The target is a Halobacterial output domain-containing protein from Streptomyces; the sequence used may be a single domain of it.

Target sequence: MDQQEKAAHLERWANPHTCLARVPVRVTDVGDTGEREAVFSPPLDQDARDDLDQLIQADPCFILRLDGSAVEVRAEAHGDLGRLRPAAVLER

Starting binder, a 63-residue minibinder: PSDIEKELKKILKRAFGRIILRAIEEDGFSEEIVEKIIELYENNPDSTPKVFKEALEILAEAQ

This is the structural model for those sequences.
């Protein structure tokens, strides 16, 4: 049975005071790895999609704000669907 | 609008311009930081991801 979707925000910060993007998403855990699927809800308008695509191309590392926590993730898609991986894996 | 706002509006058409403008409007960066970003875009007339990366470095230093 599918994992429960949770409401979250996908955020990109230039520094602790400067938010470059804050996008509402619904996320579902994928397997045991900490990887998640994300769906933009509500859907992004075209400008927001273009901006997100540009941000991902420049650096795929984002903050996933979920349940009051902030977790570093690596985003791997654009459009209405994405995949988020834990950034801690990137240290290796 | 101030001279800074007019210069920022010119950036809107550039790579990542909308993202940078939104960050400036939301966070209220100092005039010094904003002028560095404006100068960066003026010195780099091509719209490239490198310009954005350098802009991010300037914003990070504002902390």
């Amino acid at each position: 049975m599918d994992q429960q979707e949770k409401a979250a925000h996908l955020e990109r910060w230039a520094n602790p005071h400067t938010c470059l993007a804050r996008v509402p998403v619904r996320v579902t855990d994928v397997g045991d790895t900490g990887e998640r699927e994300a769906v933009f809800s509500p859907p992004l308008d075209q400008d927001a999609r273009d901006d997100l695509d540009q941000l991902i191309q420049a650096d795929p590392c984002f903050i996933l704000r979920l349940d009051g926590s902030a977790v570093e993730v690596r985003a791997e898609a654009h459009g209405d669907l994405g995949r988020l991986r834990p950034a801690a894996v990137l240290e290796r | 609008p101030s001279d800074i706002e007019k210069e920022l509006k010119k950036i809107l058409k550039r790579a990542f311009g909308r993202i940078i403008l939104r960050a400036i409007e939301e966070d209220g960066f100092s005039e010094e930081i904003v002028e560095k970003i404006i100068e960066l875009y003026e010195n780099n007339p091509d719209s490239t991801p490198k310009v954005f990366k350098e802009a991010l470095e300037i914003l990070a230093e504002a902390q």

Both the structures and the outcomes described here were computed by a structure prediction model, and no assay has measured any of them.

The first variant was F16Q/D27T/L59S, and it brought a large predicted loss, so the starting design remained the parent. In that parent, F16 sat in a loop and packed on the target's Q54. D27, in another loop, hydrogen-bonded to the side chain and the backbone of the target's T18 and also packed on it. L59, on helix 4, made a hydrogen bond to the target's N15 through its own backbone. The variant's predicted pose was too uncertain to read its new contacts. One plausible reason for the loss is that two large nonpolar side chains, F16 and L59, became smaller or polar at once, but the three mutations cannot be separated.

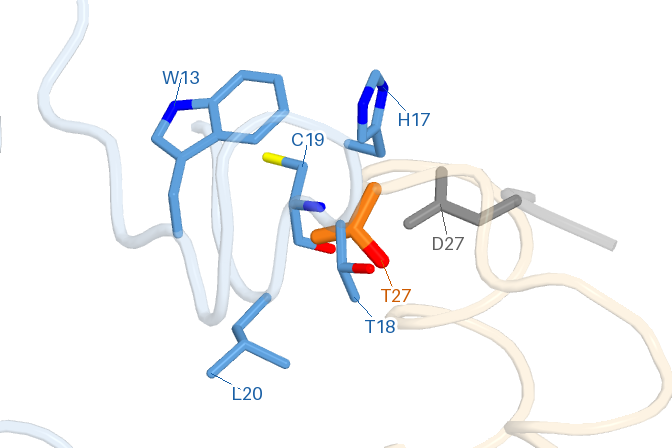
D27T, with the old side chain in gray, the new one in orange and target residues including H17, T18 and L20 in blue, the variant being laid onto the earlier design's pose. The close-ups each come from a single predicted structure, whose polar contacts are dashed; only those that persist from model to model count as bonds in the text.

The next variant carried one mutation, G17S, in the loop just before helix 2. It gave a predicted gain and became the new parent. G17 had made no lasting contact with the target, while S17 lightly touched the target's Q54. Next to it, F16 lost its packing on that same Q54. Serine's small polar side chain may suit a polar neighbor such as glutamine, but so slight a contact does not fully explain the gain.

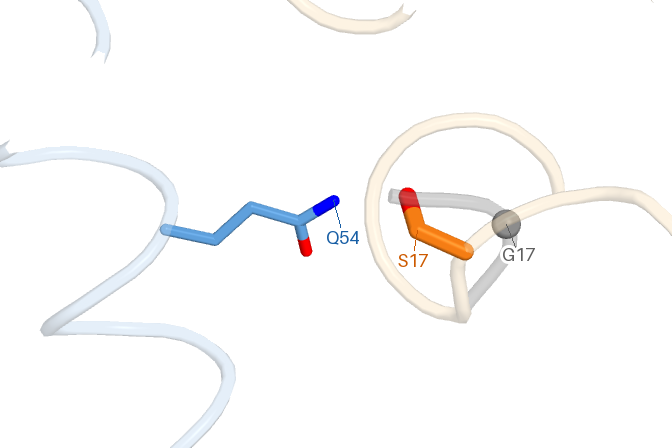
G17S, shown beside the target's Q54.

I19V/D27N/D46G was then built on the S17 parent. Affinity was predicted to stay about the same, and the parent was kept. I19, on helix 2, had packed on the target's L20, D51 and L55; the shorter V19 kept L20 and D51 but lost L55. N27 still packed on the target's T18 but no longer hydrogen-bonded to it. Position 46, in a loop, had no steady target contact before or after. Meanwhile the binder's R22 formed a salt bridge with the target's D51, and this new pairing of opposite charges may have offset the lost contacts.

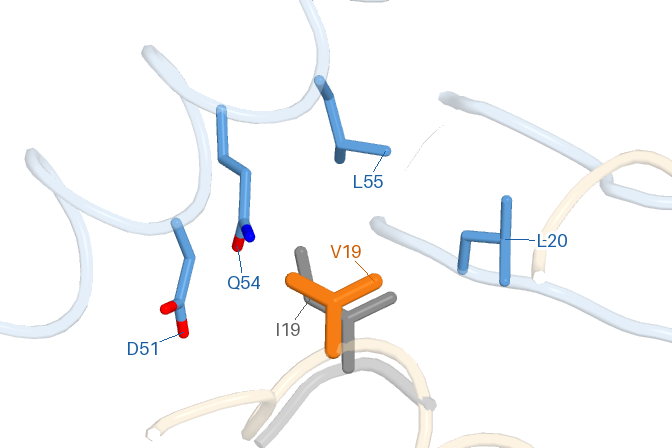
I19V, with the target's L20, D51, Q54 and L55.

R18E/L59Y/A60S altered helices 2 and 4 together. The variant is expected to reduce affinity by a large margin, so none of its mutations was carried forward. In the parent, R18 formed salt bridges with the target's D47 and D51, and its side chain also hydrogen-bonded to the backbone of D47. L59 made its backbone hydrogen bond to the target's N15, and A60 lay lightly against A14 and N15. The new pose was not predicted with confidence. A likely contributor is charge: glutamate is negative, and at position 18 it would face aspartates where a positive arginine had been. The other two mutations may have added to the loss.

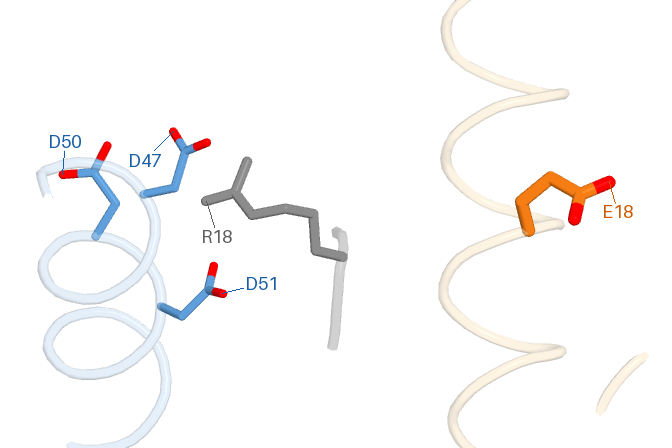
R18E, laid onto the earlier design's pose, with the target's D47, D50 and D51.

R18L/I19M/F52L/L56F exchanged four side chains for nonpolar ones. The result was another large predicted loss, and the parent stood. R18 had held the target's D47 and D51, I19 had packed on L20, D51 and L55, F52 on Q54, L55 and A58, and L56 on L20. No reliable set of contacts could be read for the variant. Leucine at position 18 has no charge with which to answer the target's aspartates, which may account for part of the loss. How much came from the three changes among nonpolar residues remains unknown.

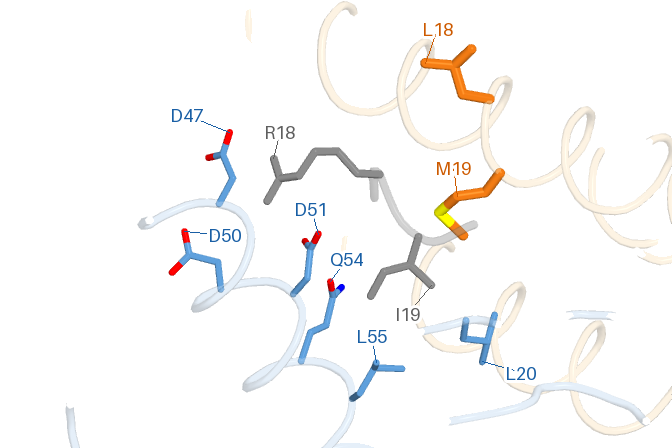
R18L and I19M, laid onto the earlier design's pose, with target residues including D47, D51 and L55.

A23N/D27W/F29Q targeted the part of the binder nearest the target's T18. It gave a predicted loss, and the parent was unchanged. A23, on helix 2, had lightly touched the target's T18 and L20. D27 had hydrogen-bonded to T18 and packed on it, and F29 had packed on T18 as well. The variant's contacts were not predicted clearly enough to compare. Both A23N and F29Q put polar side chains where nonpolar ones had been, which could have weakened this patch, although the bulky tryptophan at 27 could equally have been at fault.

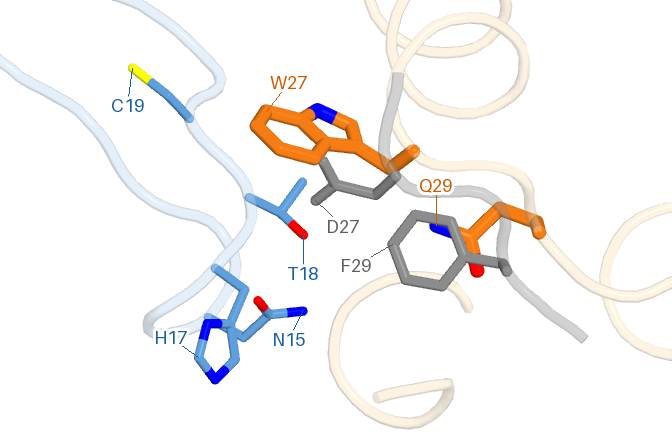
D27W and F29Q, with the target's N15, H17, T18 and C19.

P49V was tested alone, at a helix 4 position where the parent's proline packed on the target's Q57. This single mutation produced a large predicted loss, and P49 was retained. The model did not settle on a dependable pose for V49. Proline and valine are both nonpolar and not very different in size, so the lost contact with Q57 does not by itself explain so large an effect.

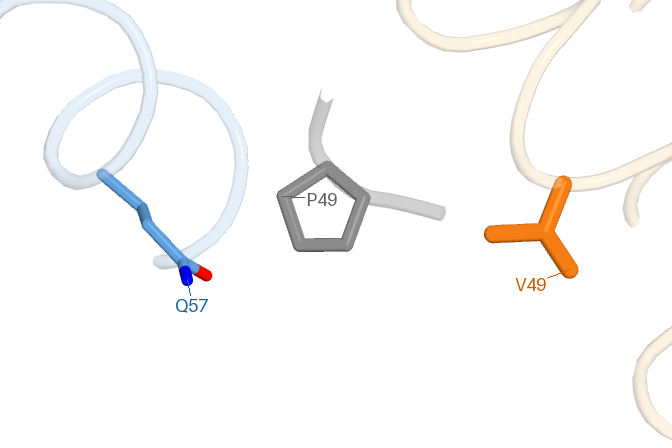
P49V, laid onto the earlier design's pose, with the target's Q57.

S17T/R22H/P49E/F52N spread four mutations across the loop, helix 2 and helix 4. It is expected to reduce affinity, so the parent did not change. S17 had only grazed the target's Q54, and R22 had been just as light against L20. P49 had packed on Q57, while F52 had packed on Q54, L55 and A58. The variant's pose was too uncertain to show what replaced these contacts. Losing the large aromatic F52 for a small polar asparagine, beside the nonpolar L55 and A58, is a reasonable partial explanation, but the four effects remain entangled.

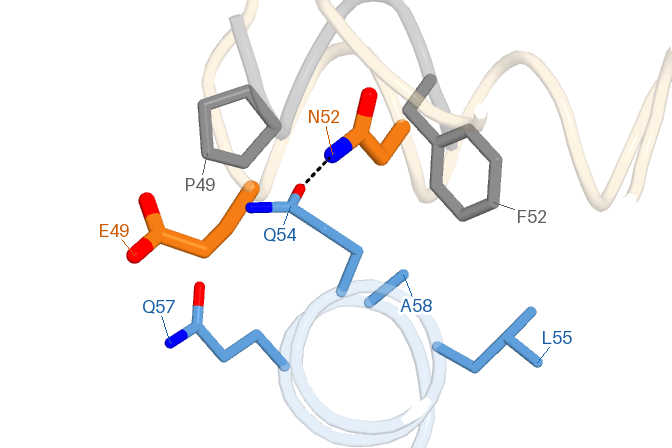
F52N and P49E, with the target's Q54, L55, Q57 and A58.

A23V/K53N/L56H changed one residue on helix 2 and two on helix 4. The model predicted a large loss, and all three parent residues stayed. A23 had lain lightly against the target's T18 and L20, K53 had packed on A58, and L56 had packed on L20. None of these contacts could be followed into the variant with confidence. Histidine is more polar than leucine, so L56H may have suited the nonpolar L20 poorly; whether A23V or K53N also did harm cannot be told.

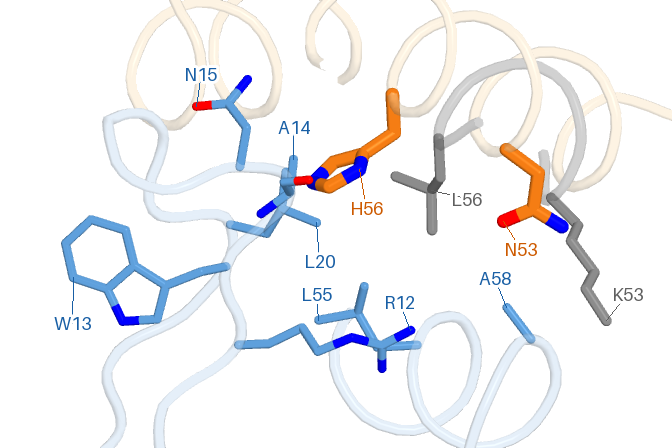
L56H and K53N, laid onto the earlier design's pose, with target residues including L20, L55 and A58.

P1M/F16V/D27S altered the chain's start and two loops. Predicted affinity was essentially unchanged, and the parent was kept. Neither P1 nor F16 had a steady contact with the target in this parent, and neither did M1 or V16. S27 did what D27 had done, hydrogen-bonding to the target's T18 and packing on it. Serine is small and polar and can hydrogen-bond without a charge, which probably explains why it could stand in for aspartate here.

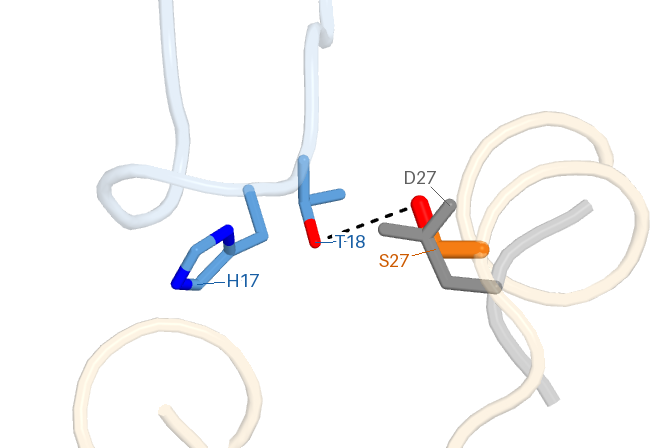
D27S, with the target's H17 and T18.

F16G/D27N/G28P/P49M combined three loop mutations with one on helix 4. It is expected to enhance affinity, and all four mutations passed into the new parent. G16 and P28, like the residues they replaced, had no steady target contact. N27 kept its packing on the target's T18 but gave up the hydrogen bond. M49 packed on Q57, as P49 had, and also reached A58. Elsewhere, I19 added packing on Q54, and L59 added packing on A14. Methionine's long nonpolar side chain may have helped to cover A58, but the gain belongs to the set and cannot be assigned to M49 alone.

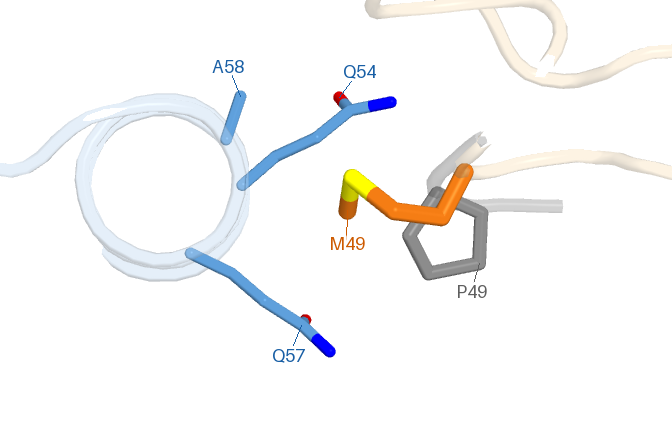
P49M, with the target's Q54, Q57 and A58.

D3E changed a residue on helix 1. No difference in affinity was predicted, so D3 stayed. Neither D3 nor E3 had a steady contact with the target. Both side chains are negative and differ only modestly in length, so a neutral result away from the interface is unsurprising.

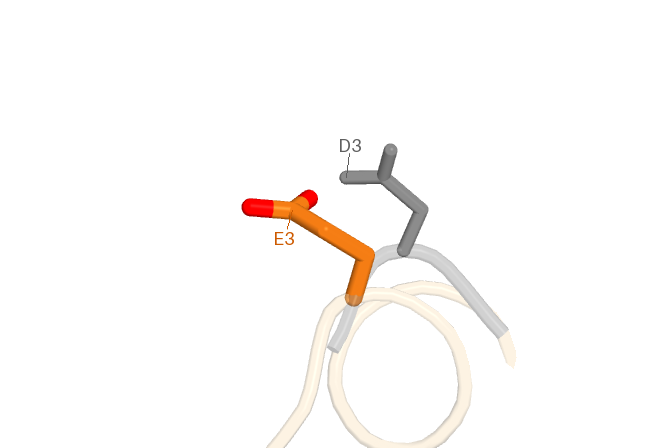
D3E, with no target residue close enough to be drawn.

E5K/L8A/V34Y placed two mutations on helix 1 and one on helix 3. A predicted gain followed, and all three were carried into the new parent. None of the old residues touched the target steadily, and neither did K5, A8 or Y34. The contacts therefore offer no explanation. An effect on the binder itself is possible, but nothing here shows it, nor which mutation mattered.

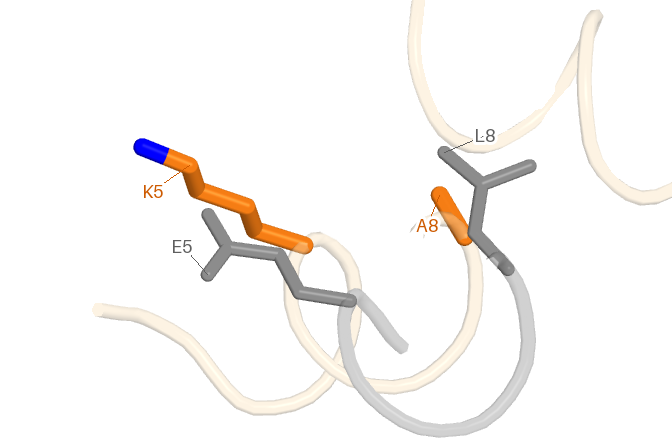
E5K and L8A, with no target residue close enough to be drawn.

I19V/E35R/E42K paired a helix 2 mutation with two charge reversals on helix 3. Predicted affinity held level, and the parent was retained. I19 had packed on the target's L20, D51, Q54 and L55; V19 kept only L20 and D51. R35 and K42, like the glutamates before them, stayed clear of the target. R18 gained packing on D51, which may have made up for some of what the smaller valine gave away.

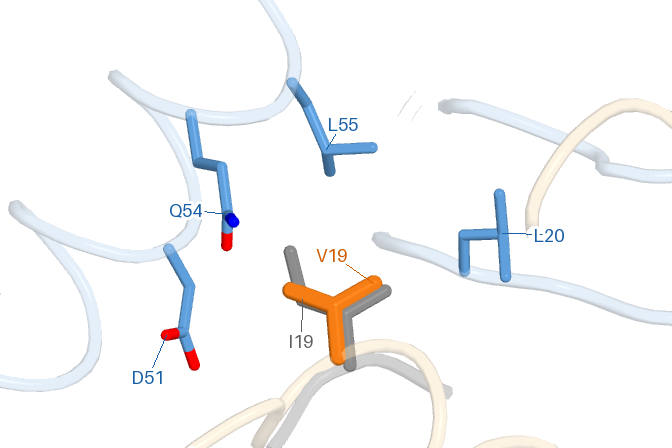
I19V, with the target's L20, D51, Q54 and L55.

I19V was next tried alone on the same parent. Again there was no meaningful predicted change, and I19 was kept. This time V19 held on to D51 only, losing L20, Q54 and L55. Valine is one carbon shorter than isoleucine, which fits the reduced contact. That the prediction barely moved suggests the neighboring residues could bear the loss.

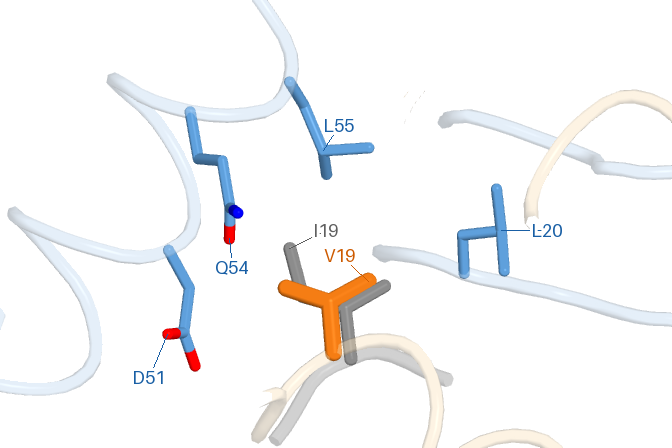
I19V as a single mutation, with the target's L20, D51, Q54 and L55.

I19V/A23K/N27V/A60R joined that same valine to three other mutations. It caused a large predicted loss, and the parent stayed as it was. I19 had packed on the target's L20, D51, Q54 and L55, and N27 on T18. A23 had lightly touched T18 and L20, as A60 had A14 and N15. The variant's own contacts were not reliably predicted. Since I19V alone had been neutral, the trouble probably lay with the other three or with the combination. Long, charged side chains in place of two small alanines close to the target are one likely source.

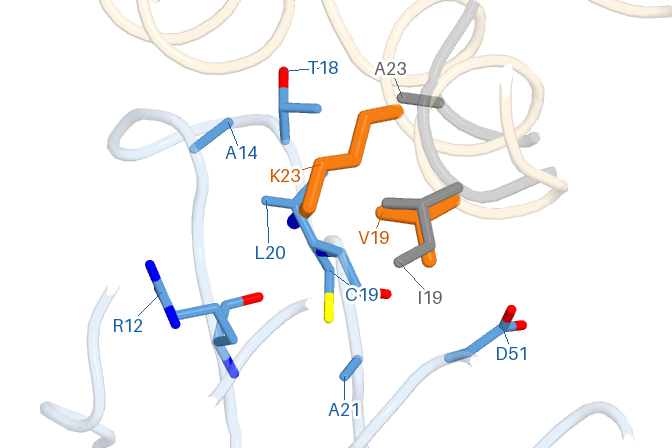
I19V and A23K, laid onto the earlier design's pose, with target residues including T18, L20 and D51.

The best design overall was therefore the parent that came out of E5K/L8A/V34Y. It also carried G17S, F16G, D27N, G28P and P49M, and the model predicted a large gain over the starting binder.

Final binder: PSDIKKEAKKILKRAGSRIILRAIEENPFSEEIYEKIIELYENNPDSTMKVFKEALEILAEAQ

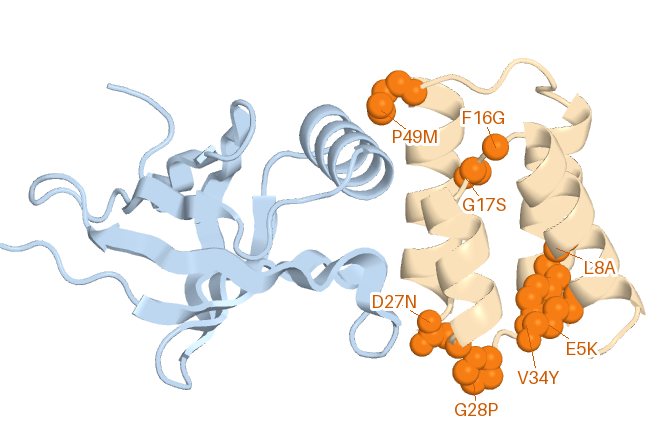
The whole final complex, with the target in pale blue, the binder in pale orange and the side chains that differ from the start as orange spheres.

What did the predictions favor in a binder for this target? First, positive charge facing the target's D47 and D51. In the final model the binder's R18 bridged both aspartates and R22 bridged D51. Both replacements at 18, glutamate and leucine, came in variants with large predicted losses, though always alongside other mutations. Keeping arginine there, and avoiding negative charge, was the safer choice.

Second, nonpolar side chains along helices 2 and 4. I19 packed on L20, D51, Q54 and L55, but valine was tolerated there, so the position asked for a nonpolar residue more than for isoleucine exactly. F52 covered Q54, L55 and A58, and both leucine and asparagine at that position appeared only in losing sets. L59 packed on A14 and bonded to N15 through its backbone; serine and tyrosine there fared no better, again in company. At 56, phenylalanine and histidine also came only with losses, which supports keeping leucine without proving it essential.

Position 49 was sensitive. Valine alone brought a large predicted loss, glutamate sat in a losing set, and methionine belonged to a set that gained. A long, flexible nonpolar side chain near Q57 and A58 was favored, but being nonpolar was not enough.

Near T18, the predictions favored a small polar residue at 27: aspartate, asparagine and serine were all accepted, while threonine, tryptophan and valine came only with losses. F29 was best left aromatic, on the evidence of one mixed variant. A23 and A60 sat close to the target, and every replacement tried at either came in a losing set, so small side chains were the cautious choice there.

Finally, serine at 17 was favored by a clean single test, whereas the gain from E5K/L8A/V34Y came from residues that never touched the target. Positions outside the interface deserved testing too, even where the contacts could not say why they helped.